Mutating a nanobody against a bacterial HicB-like antitoxin

Our target is a bacterial protein with a HicB-like antitoxin domain.

Target sequence: MEYFYAVFTKEDDNVLVSIPDVEICETFGKTWNEAYEMGVDALAACLSEPETIVHPKSTRESLQADNPESEIVPIPVDESIRKKYTKTKRFNVIFPEDLLVRVDEYRAGAGMKRSQLLAEAAEQYLEAQV

Starting nanobody, numbered sequentially along the chain: QVQLQESGGGLVQAGGSLRLSCAASGSISIIFLMGWYRQAPGKEREFVATIDRFRNALYADSVKGRFTISRDNAKNTVYLQMNSLKPEDTAVYYCAVREASKHFSLSSFDYWGQGTQVTVSS

Predicted structure:
Amino acid sequence: MEYFYAVFTKEDDNVLVSIPDVEICETFGKTWNEAYEMGVDALAACLSEPETIVHPKSTRESLQADNPESEIVPIPVDESIRKKYTKTKRFNVIFPEDLLVRVDEYRAGAGMKRSQLLAEAAEQYLEAQV
Amino acid sequence: QVQLQESGGGLVQAGGSLRLSCAASGSISIIFLMGWYRQAPGKEREFVATIDRFRNALYADSVKGRFTISRDNAKNTVYLQMNSLKPEDTAVYYCAVREASKHFSLSSFDYWGQGTQVTVSS
């Protein structure tokens, strides 16, 4: 369980949200509660991007000193939150029949869904293309 | 330098619909906000709608429920679907964008388009 501190700032009838430890992670809400929900969503989206390895490093005290008119709010992040905001997309593909049979036989024995196996195989291939 | 090109304006009868598009080019920075403003003859430019990169949207009260803003982040393009148009919606509509920066604001935009005319007849 990590906590990223968010800076909440009122602007007119809106609440702005910035998460300084995460590059370009900013959003807003029309109420404090909506701003918090949007901040959680924005943070999860940013942390779910490939090659994004970032950990909290700012303290509440330092952020408050830099933002005296703002509220400093901790946002907890765990694995379930990251999984909840992982995006998926359904698409169609033409696939060799003999290969698909082998894929289905293997994934059934391994307890995997077809999409799960194909995604892992594609990721392994791309990582090997240095 | 970001360049903005609006399209989709025109003449439409009251109750009709139009869809505006605005494509941003020339930037390698992440565009944080994309939005629409409008200016009727003899009036000041007024806010219509804005949308952040997470697709969180804000609307002026006068258009809420009738207009829908959306964006395609891969194409750096913002859209405004305008339904149930009224003669009062007649204006030049301007696209605006703000690149990501440390000066976060919902009302400050870095680049503006040339505008597209929307005319709603009775």
């Amino acid at each position: 369980m990590e906590y990223f501190y968010a800076v909440f700032t009122k602007e007119d009838d809106n609440v702005l949200v910035s998460i300084p430890d995460v590059e370009i992670c900013e959003t807003f809400g029309k109420t404090w509660n909506e701003a918090y929900e949007m901040g959680v969503d924005a943070l999860a989206a940013c942390l779910s991007e490939p090659e994004t390895i970032v950990h909290p490093k700012s303290t509440r005290e330092s952020l408050q000193a830099d933002n005296p008119e703002s509220e400093i709010v901790p946002i907890p992040v765990d694995e379930s939150i990251r999984k909840k905001y992982t995006k998926t997309k359904r698409f169609n593909v033409i696939f060799p029949e003999d290969l698909l049979v082998r894929v289905d036989e293997y994934r059934a024995g391994a307890g995997m869904k077809r999409s799960q196996l194909l995604a892992e195989a594609a990721e392994q291939y791309l990582e090997a293309q240095v | 330098q970001v360049q903005l090109q609006e399209s989709g304006g025109g003449l439409v009868q009251a109750g009709g619909s139009l869809r505006l598009s605005c494509a941003a080019s020339g930037s390698i920075s992440i565009i944080f906000l994309m939005g629409w403003y409008r200016q009727a003859p003899g009036k000041e430019r007024e806010f219509v709608a804005t949308i952040d990169r997470f697709r969180n949207a804000l609307y002026a009260d006068s258009v809420k429920g009738r207009f829908t803003i959306s964006r395609d982040n891969a194409k750096n393009t913002v859209y405004l679907q305008m339904n149930s148009l009224k003669p009062e919606d007649t204006a030049v509509y301007y696209c605006a964008v703000r690149e990501a920066s440390k000066h976060f604001s919902l009302s400050s935009f870095d680049y503006w388009g040339q505008g597209t005319q929307v005319t709603v007849s009775s």

All the structures and binding outcomes we discuss are computed predictions, not measurements.

Round 1. We begin with Phe32Leu/Ser107Phe. In the nanobody's CDR1, Phe32 rests against the target's Glu26, while Ser107 in CDR3 only grazes the target's Glu11. The pair is predicted to be beneficial and becomes our parent sequence. Leu32 lies against the target's Ile24, Phe107 brushes Glu11, Asp12 and Asn14, and the nanobody's Phe54 picks up a contact with Thr27. Pairing leucine with isoleucine makes good hydrophobic sense, but we cannot divide the credit between the two mutations.

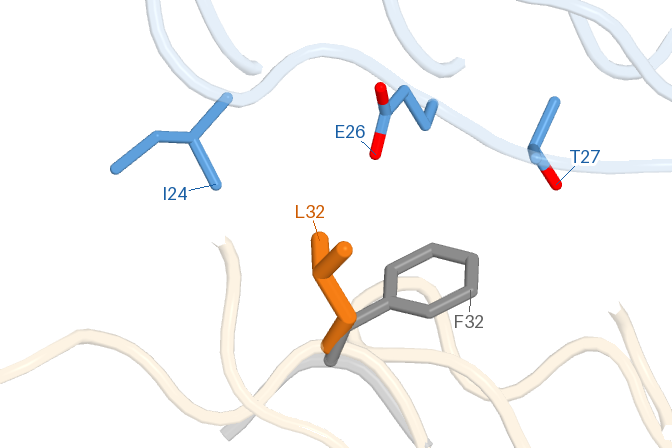
Phe32Leu beside the target's Ile24, Glu26 and Thr27, with the old side chain gray, the new one orange and target residues blue. Only one of the repeated predictions is pictured each time, with dashes for its possible hydrogen bonds; the description keeps to bonds found in a majority of the models.

Round 2. Next comes Asp52Tyr/Phe104Leu. Asp52, in CDR2, hydrogen-bonds to Thr27 and touches Phe28 on a target strand, and Phe104, in CDR3, covers the target's Leu16, Glu26 and Thr27. Predicted affinity is lower, so we keep the parent. Tyr52 lies along Glu26, Thr27 and Phe28 without the hydrogen bond, and Leu104 touches Ser18 and Glu26. Other contacts appear, including a salt bridge from the nanobody's Arg98 to Glu26, but its Arg53 loses a hydrogen bond to the Ile24 backbone and its Phe54 leaves Thr27 and Ala42. The bulky tyrosine may be pushing CDR2 out of place.

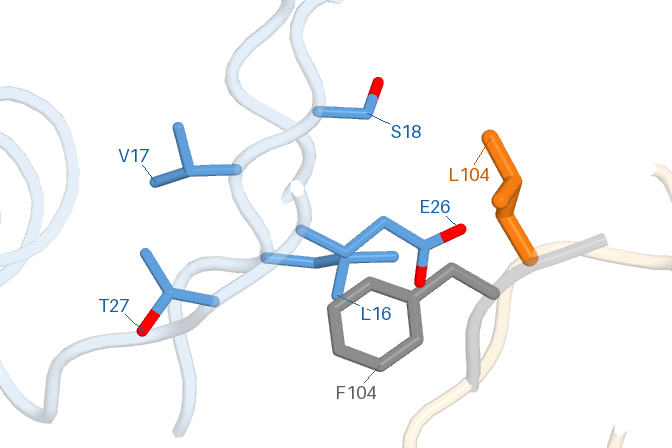
Phe104Leu with the target's Leu16, Ser18, Glu26 and Thr27.

Round 3. Now consider Leu58Tyr/Leu106Tyr. Both leucines touch the target's Asn14 and Phe28. Leu58, in CDR2, also reaches Lys30, while Leu106, in CDR3, meets Leu16 and hydrogen-bonds to Glu11 through its backbone. The combination is predicted to be strongly deleterious, and the parent stands. No reliable binding arrangement emerges, so we have no new contacts to inspect. Perhaps there is too little room around Phe28 for one or both rings.

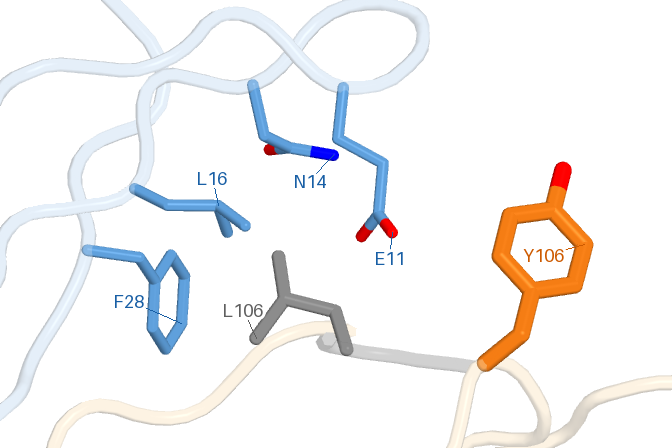
Leu106Tyr, overlaid on the parent's pose, with the target's Glu11, Asn14, Leu16 and Phe28.

Round 4. With Leu58Met/Phe107Tyr, we change the leucine that spans the target's Asn14, Phe28 and Lys30, and the ring that skims Glu11, Asp12 and Asn14. This variant has lower predicted affinity and is set aside. Met58 retains only Phe28, while Tyr107 settles against Glu11 and Asp12. Branched leucine may fill its site better than methionine, although the tyrosine could also be responsible.

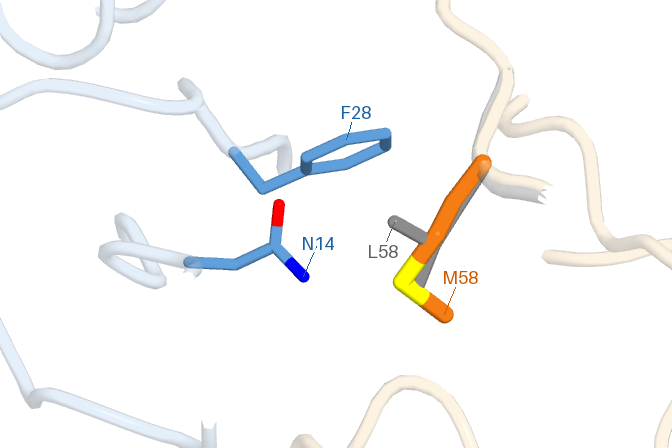
Leu58Met near the target's Asn14 and Phe28, with the parent overlaid on the new pose.

Round 5. Here we make a single mutation, Phe54Asp. This CDR2 ring touches the target's Thr27 and sits against Ala42, Ala45 and Cys46 on a helix. Predicted affinity is much lower, and we stay with the parent. The variant cannot be placed on the target with confidence. That helix face is largely nonpolar, so aspartate probably gives up hydrophobic contact while bringing a charge that has no partner there.

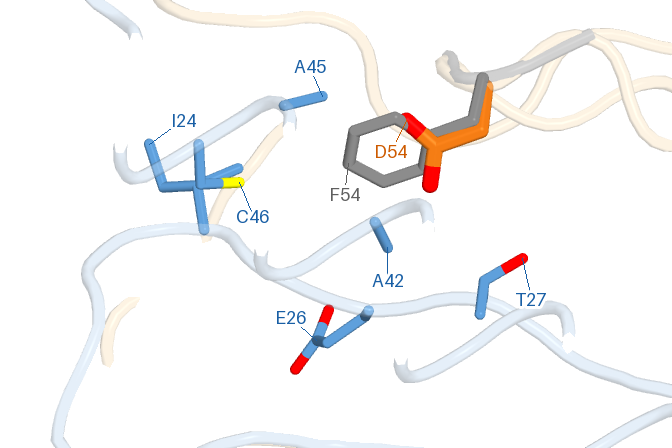
Phe54Asp, overlaid on the parent's pose, with the target's Thr27, Ala42, Ala45 and Cys46.

Round 6. We turn to Phe104Leu/Ser105Asn, both in CDR3. Phe104 covers the target's Leu16, Glu26 and Thr27, and Ser105 hydrogen-bonds to its Glu11. The change is predicted to be neutral, leaving the parent in place. Leu104 keeps all three neighbors and adds a backbone hydrogen bond to Glu26, whereas Asn105 makes only glancing contact with Glu11. A gain may be offsetting a loss. Since leucine can evidently fit here, Asp52Tyr becomes the likelier cause of the drop in round 2.

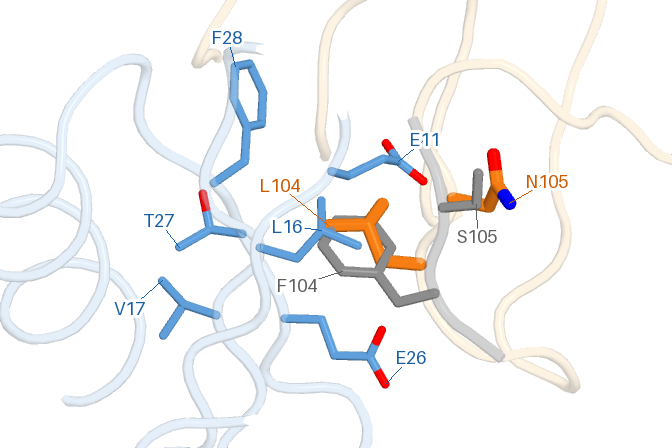
Phe104Leu/Ser105Asn with the target's Glu11, Leu16, Glu26 and Thr27.

Round 7. Take Leu32Lys/Arg98Val. Leu32 touches the target's Ile24, and Arg98, at the base of CDR3, has no consistent contact with the target. Predicted affinity is higher, and both mutations enter the parent sequence. Lys32 lies against Ile24 and Glu26 and forms a salt bridge with the latter, while the nanobody's Phe54 loses its contact with Thr27. Lysine seems well suited, offering a hydrocarbon stem to the isoleucine and a positive tip to the glutamate. Val98 makes no lasting contact either, though we cannot exclude an indirect contribution.

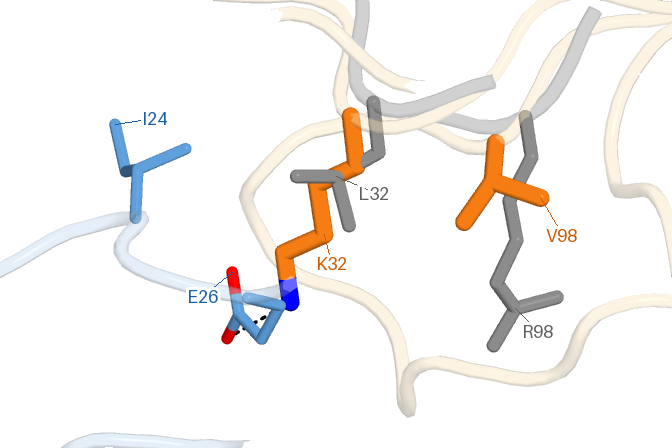
Leu32Lys/Arg98Val with the target's Ile24 and Glu26.

Round 8. The mutations Phe54Ile/Asn56Arg both fall in CDR2. Phe54 lies on the target's Ala42, Ala45 and Cys46, while Asn56 hydrogen-bonds to the backbone of the target's Phe28 and touches that residue and Met38. Together they are predicted to be highly deleterious, and neither is kept. We get no trustworthy model of the complex. Isoleucine may cover the helix poorly, or arginine may be too long to make asparagine's backbone bond.

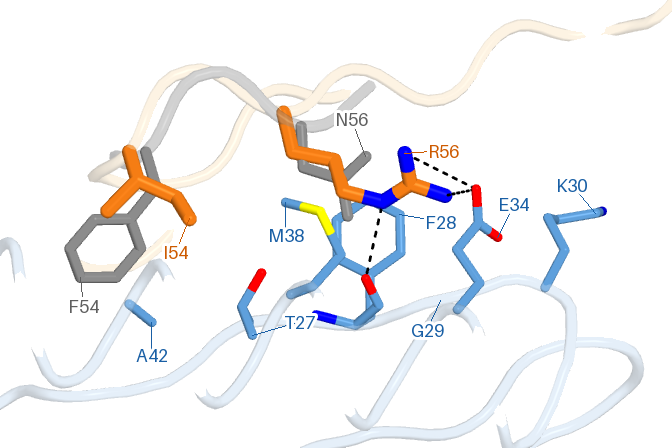
Phe54Ile/Asn56Arg with the target's Phe28, Lys30, Glu34, Met38 and Ala42.

Round 9. What about Asp52Arg/Leu106Ile? Asp52 hydrogen-bonds to the target's Thr27, and Leu106 nestles among its Asn14, Leu16 and Phe28, with a backbone bond to Glu11. Predicted affinity falls sharply, so the parent is unchanged. The binding arrangement is too uncertain to read. Arginine reverses the charge at 52 and, like tyrosine earlier, adds bulk, which could crowd the strand. Isoleucine's branch near the backbone might also disturb position 106.

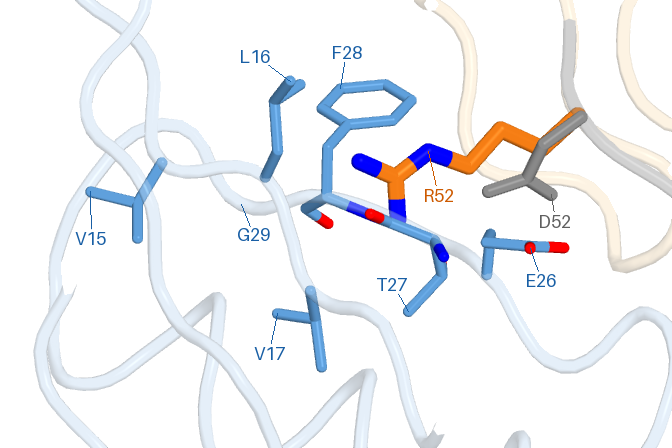
Asp52Arg, overlaid on the parent's pose, with the target's Leu16, Glu26, Thr27 and Phe28.

Round 10. In Lys32Asn/Ser105Arg, we replace the lysine that meets the target's Ile24 and Glu26, and the serine bonded to its Glu11. The pair is predicted to be deleterious and is dropped. Asn32 still touches Ile24, but the salt bridge to Glu26 becomes an ordinary hydrogen bond. Arg105 merely skims Glu11 and Leu16, despite the apparent charge match. The nanobody's Arg53 also loses side-chain contact with Ile24, and its Leu58 leaves Lys30. Either of the altered polar interactions could account for the result.

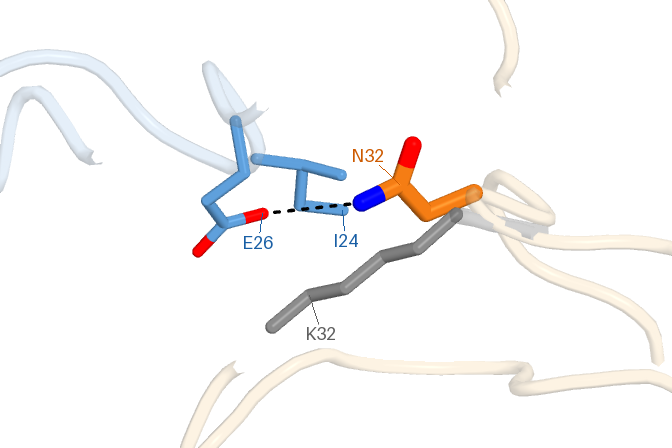
Lys32Asn beside the target's Ile24 and Glu26.

Round 11. Now Lys32Tyr, on its own, changes the residue that touches the target's Ile24 and salt-bridges to Glu26. Here predicted affinity is far lower, and we retain the lysine. No dependable pose is found. Losing the charge pair and fitting a rigid ring may both be costly. Still, the starting nanobody had a defined interface with phenylalanine here, so ring size alone is an incomplete explanation.

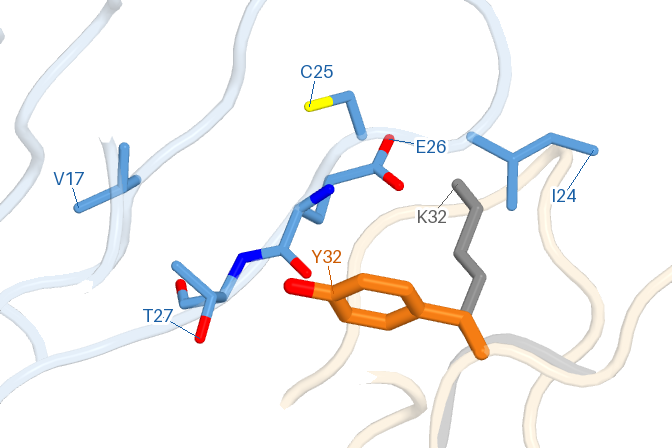
Lys32Tyr, overlaid on the parent's pose, with the target's Ile24, Cys25, Glu26 and Thr27.

Round 12. Ser101Pro alters a CDR3 residue that has no persistent contact with the target. It is predicted to be neutral, and we continue with the same parent. Proline likewise stays clear of the target, and the loop apparently tolerates its restricted backbone.

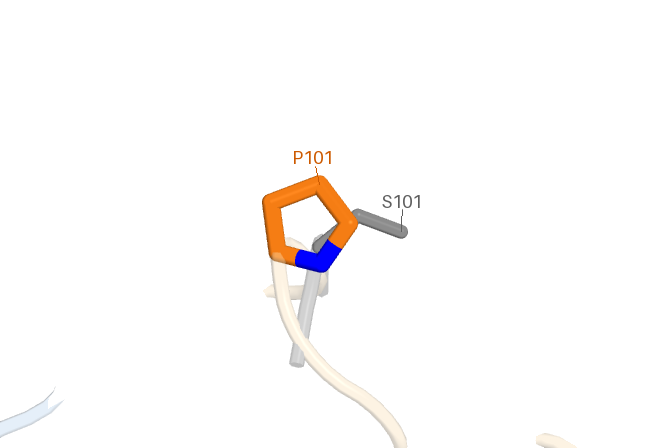
Ser101Pro, with the parent overlaid on the new pose and no target residue near enough to draw.

Round 13. We come to Phe54Tyr/Ser105Asn, changing the ring on the target's Ala42, Ala45 and Cys46 and the serine that bonds to Glu11. Predicted affinity is lower, and the parent remains. Asn105 keeps the hydrogen bond this time, while Tyr54 trades Cys46 for Thr27. The nanobody's Ala57 gains a backbone bond to Lys30, but its Asp52, Arg53 and Phe107 lose close packing with Thr27, Ile24 and Glu11, respectively. The added hydroxyl may shift the ring on the nonpolar helix, though it is not tested alone.

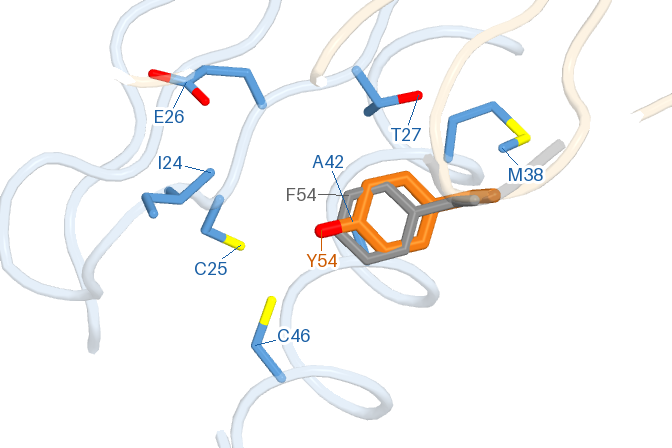
Phe54Tyr with the target's Ile24, Thr27, Met38, Ala42 and Cys46.

Round 14. Phe107Ala changes the CDR3 ring that, in the current parent, leans on the target's Glu11. This mutation is predicted to be beneficial, and it gives us a new parent sequence. Ala107 hydrogen-bonds to Glu11 through its backbone. Removing a large hydrophobic group from this acidic patch may let the main chain approach more closely. It also suggests that the phenylalanine may not have driven the gain in round 1.

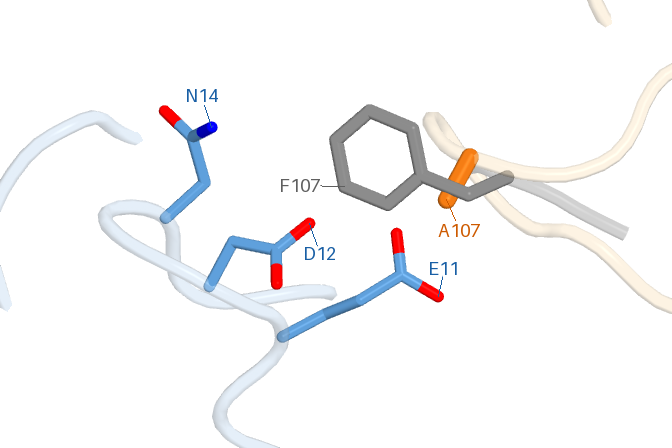
Phe107Ala with the target's Glu11, Asp12 and Asn14.

Round 15. Consider Lys32Phe/Asn56Arg. Lys32 contacts the target's Ile24 and Glu26, and Asn56 touches its Met38 and bonds to the Phe28 backbone. The pair is predicted to be severely deleterious, so we keep the parent. The model gives no convincing placement. Both the salt bridge and asparagine's hydrogen bond are presumably lost. Arg56 has now appeared in two such variants, which makes it suspect, but each carries another mutation.

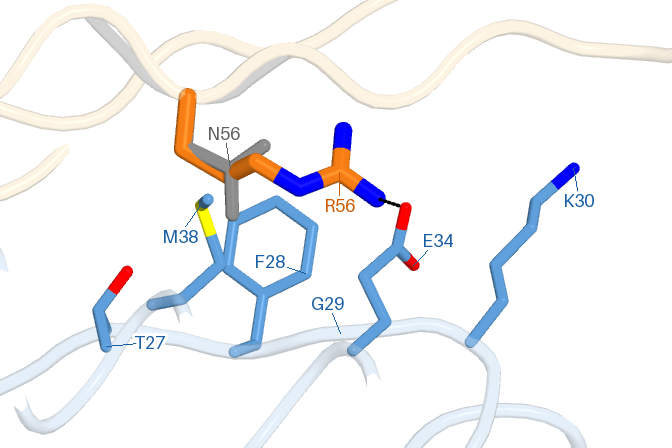
Asn56Arg with the target's Phe28, Lys30, Glu34 and Met38.

Our best design overall is the one from round 14, carrying Phe32Lys/Arg98Val/Ser107Ala relative to the start. Its predicted affinity is much higher than the starting nanobody's, and its interface is modelled with confidence.

Final sequence: QVQLQESGGGLVQAGGSLRLSCAASGSISIIKLMGWYRQAPGKEREFVATIDRFRNALYADSVKGRFTISRDNAKNTVYLQMNSLKPEDTAVYYCAVVEASKHFSLASFDYWGQGTQVTVSS

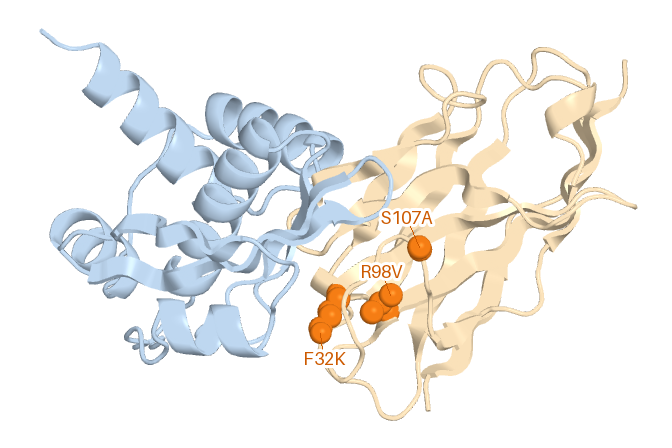
The final complex, with the target pale blue, the nanobody pale orange and side chains that differ from the start as orange spheres.

So what does this target want? Around its Ile24 and Glu26, the predictions favor a long, positive side chain at nanobody position 32. The nanobody's Ile30, Arg53 and Ala100, which are never varied, also surround Ile24, and Arg53 forms a salt bridge with the target's Glu49 in the final model.

In CDR2, the predictions favor phenylalanine at 54 against the nonpolar helix, and short polar residues, Asp52 and Asn56, to hydrogen-bond with the strand at Thr27 and Phe28. They favor leucines at 58 and 106 around the target's Asn14 and Phe28, and a hydrophobic residue at 104 over Leu16, where either phenylalanine or leucine appears to fit. At the target's Glu11, they favor the small Ser105 and Ala107, with the serine and the backbones of 106 and 107 supplying hydrogen bonds.

The clearest things to avoid, on these predictions, are aspartate at 54, tyrosine at 32 and phenylalanine in place of Ala107, each tested alone. Bulkier residues at 52, 56, 58 and 106, and arginine at 105, also look unfavorable, although that evidence comes only from paired mutations.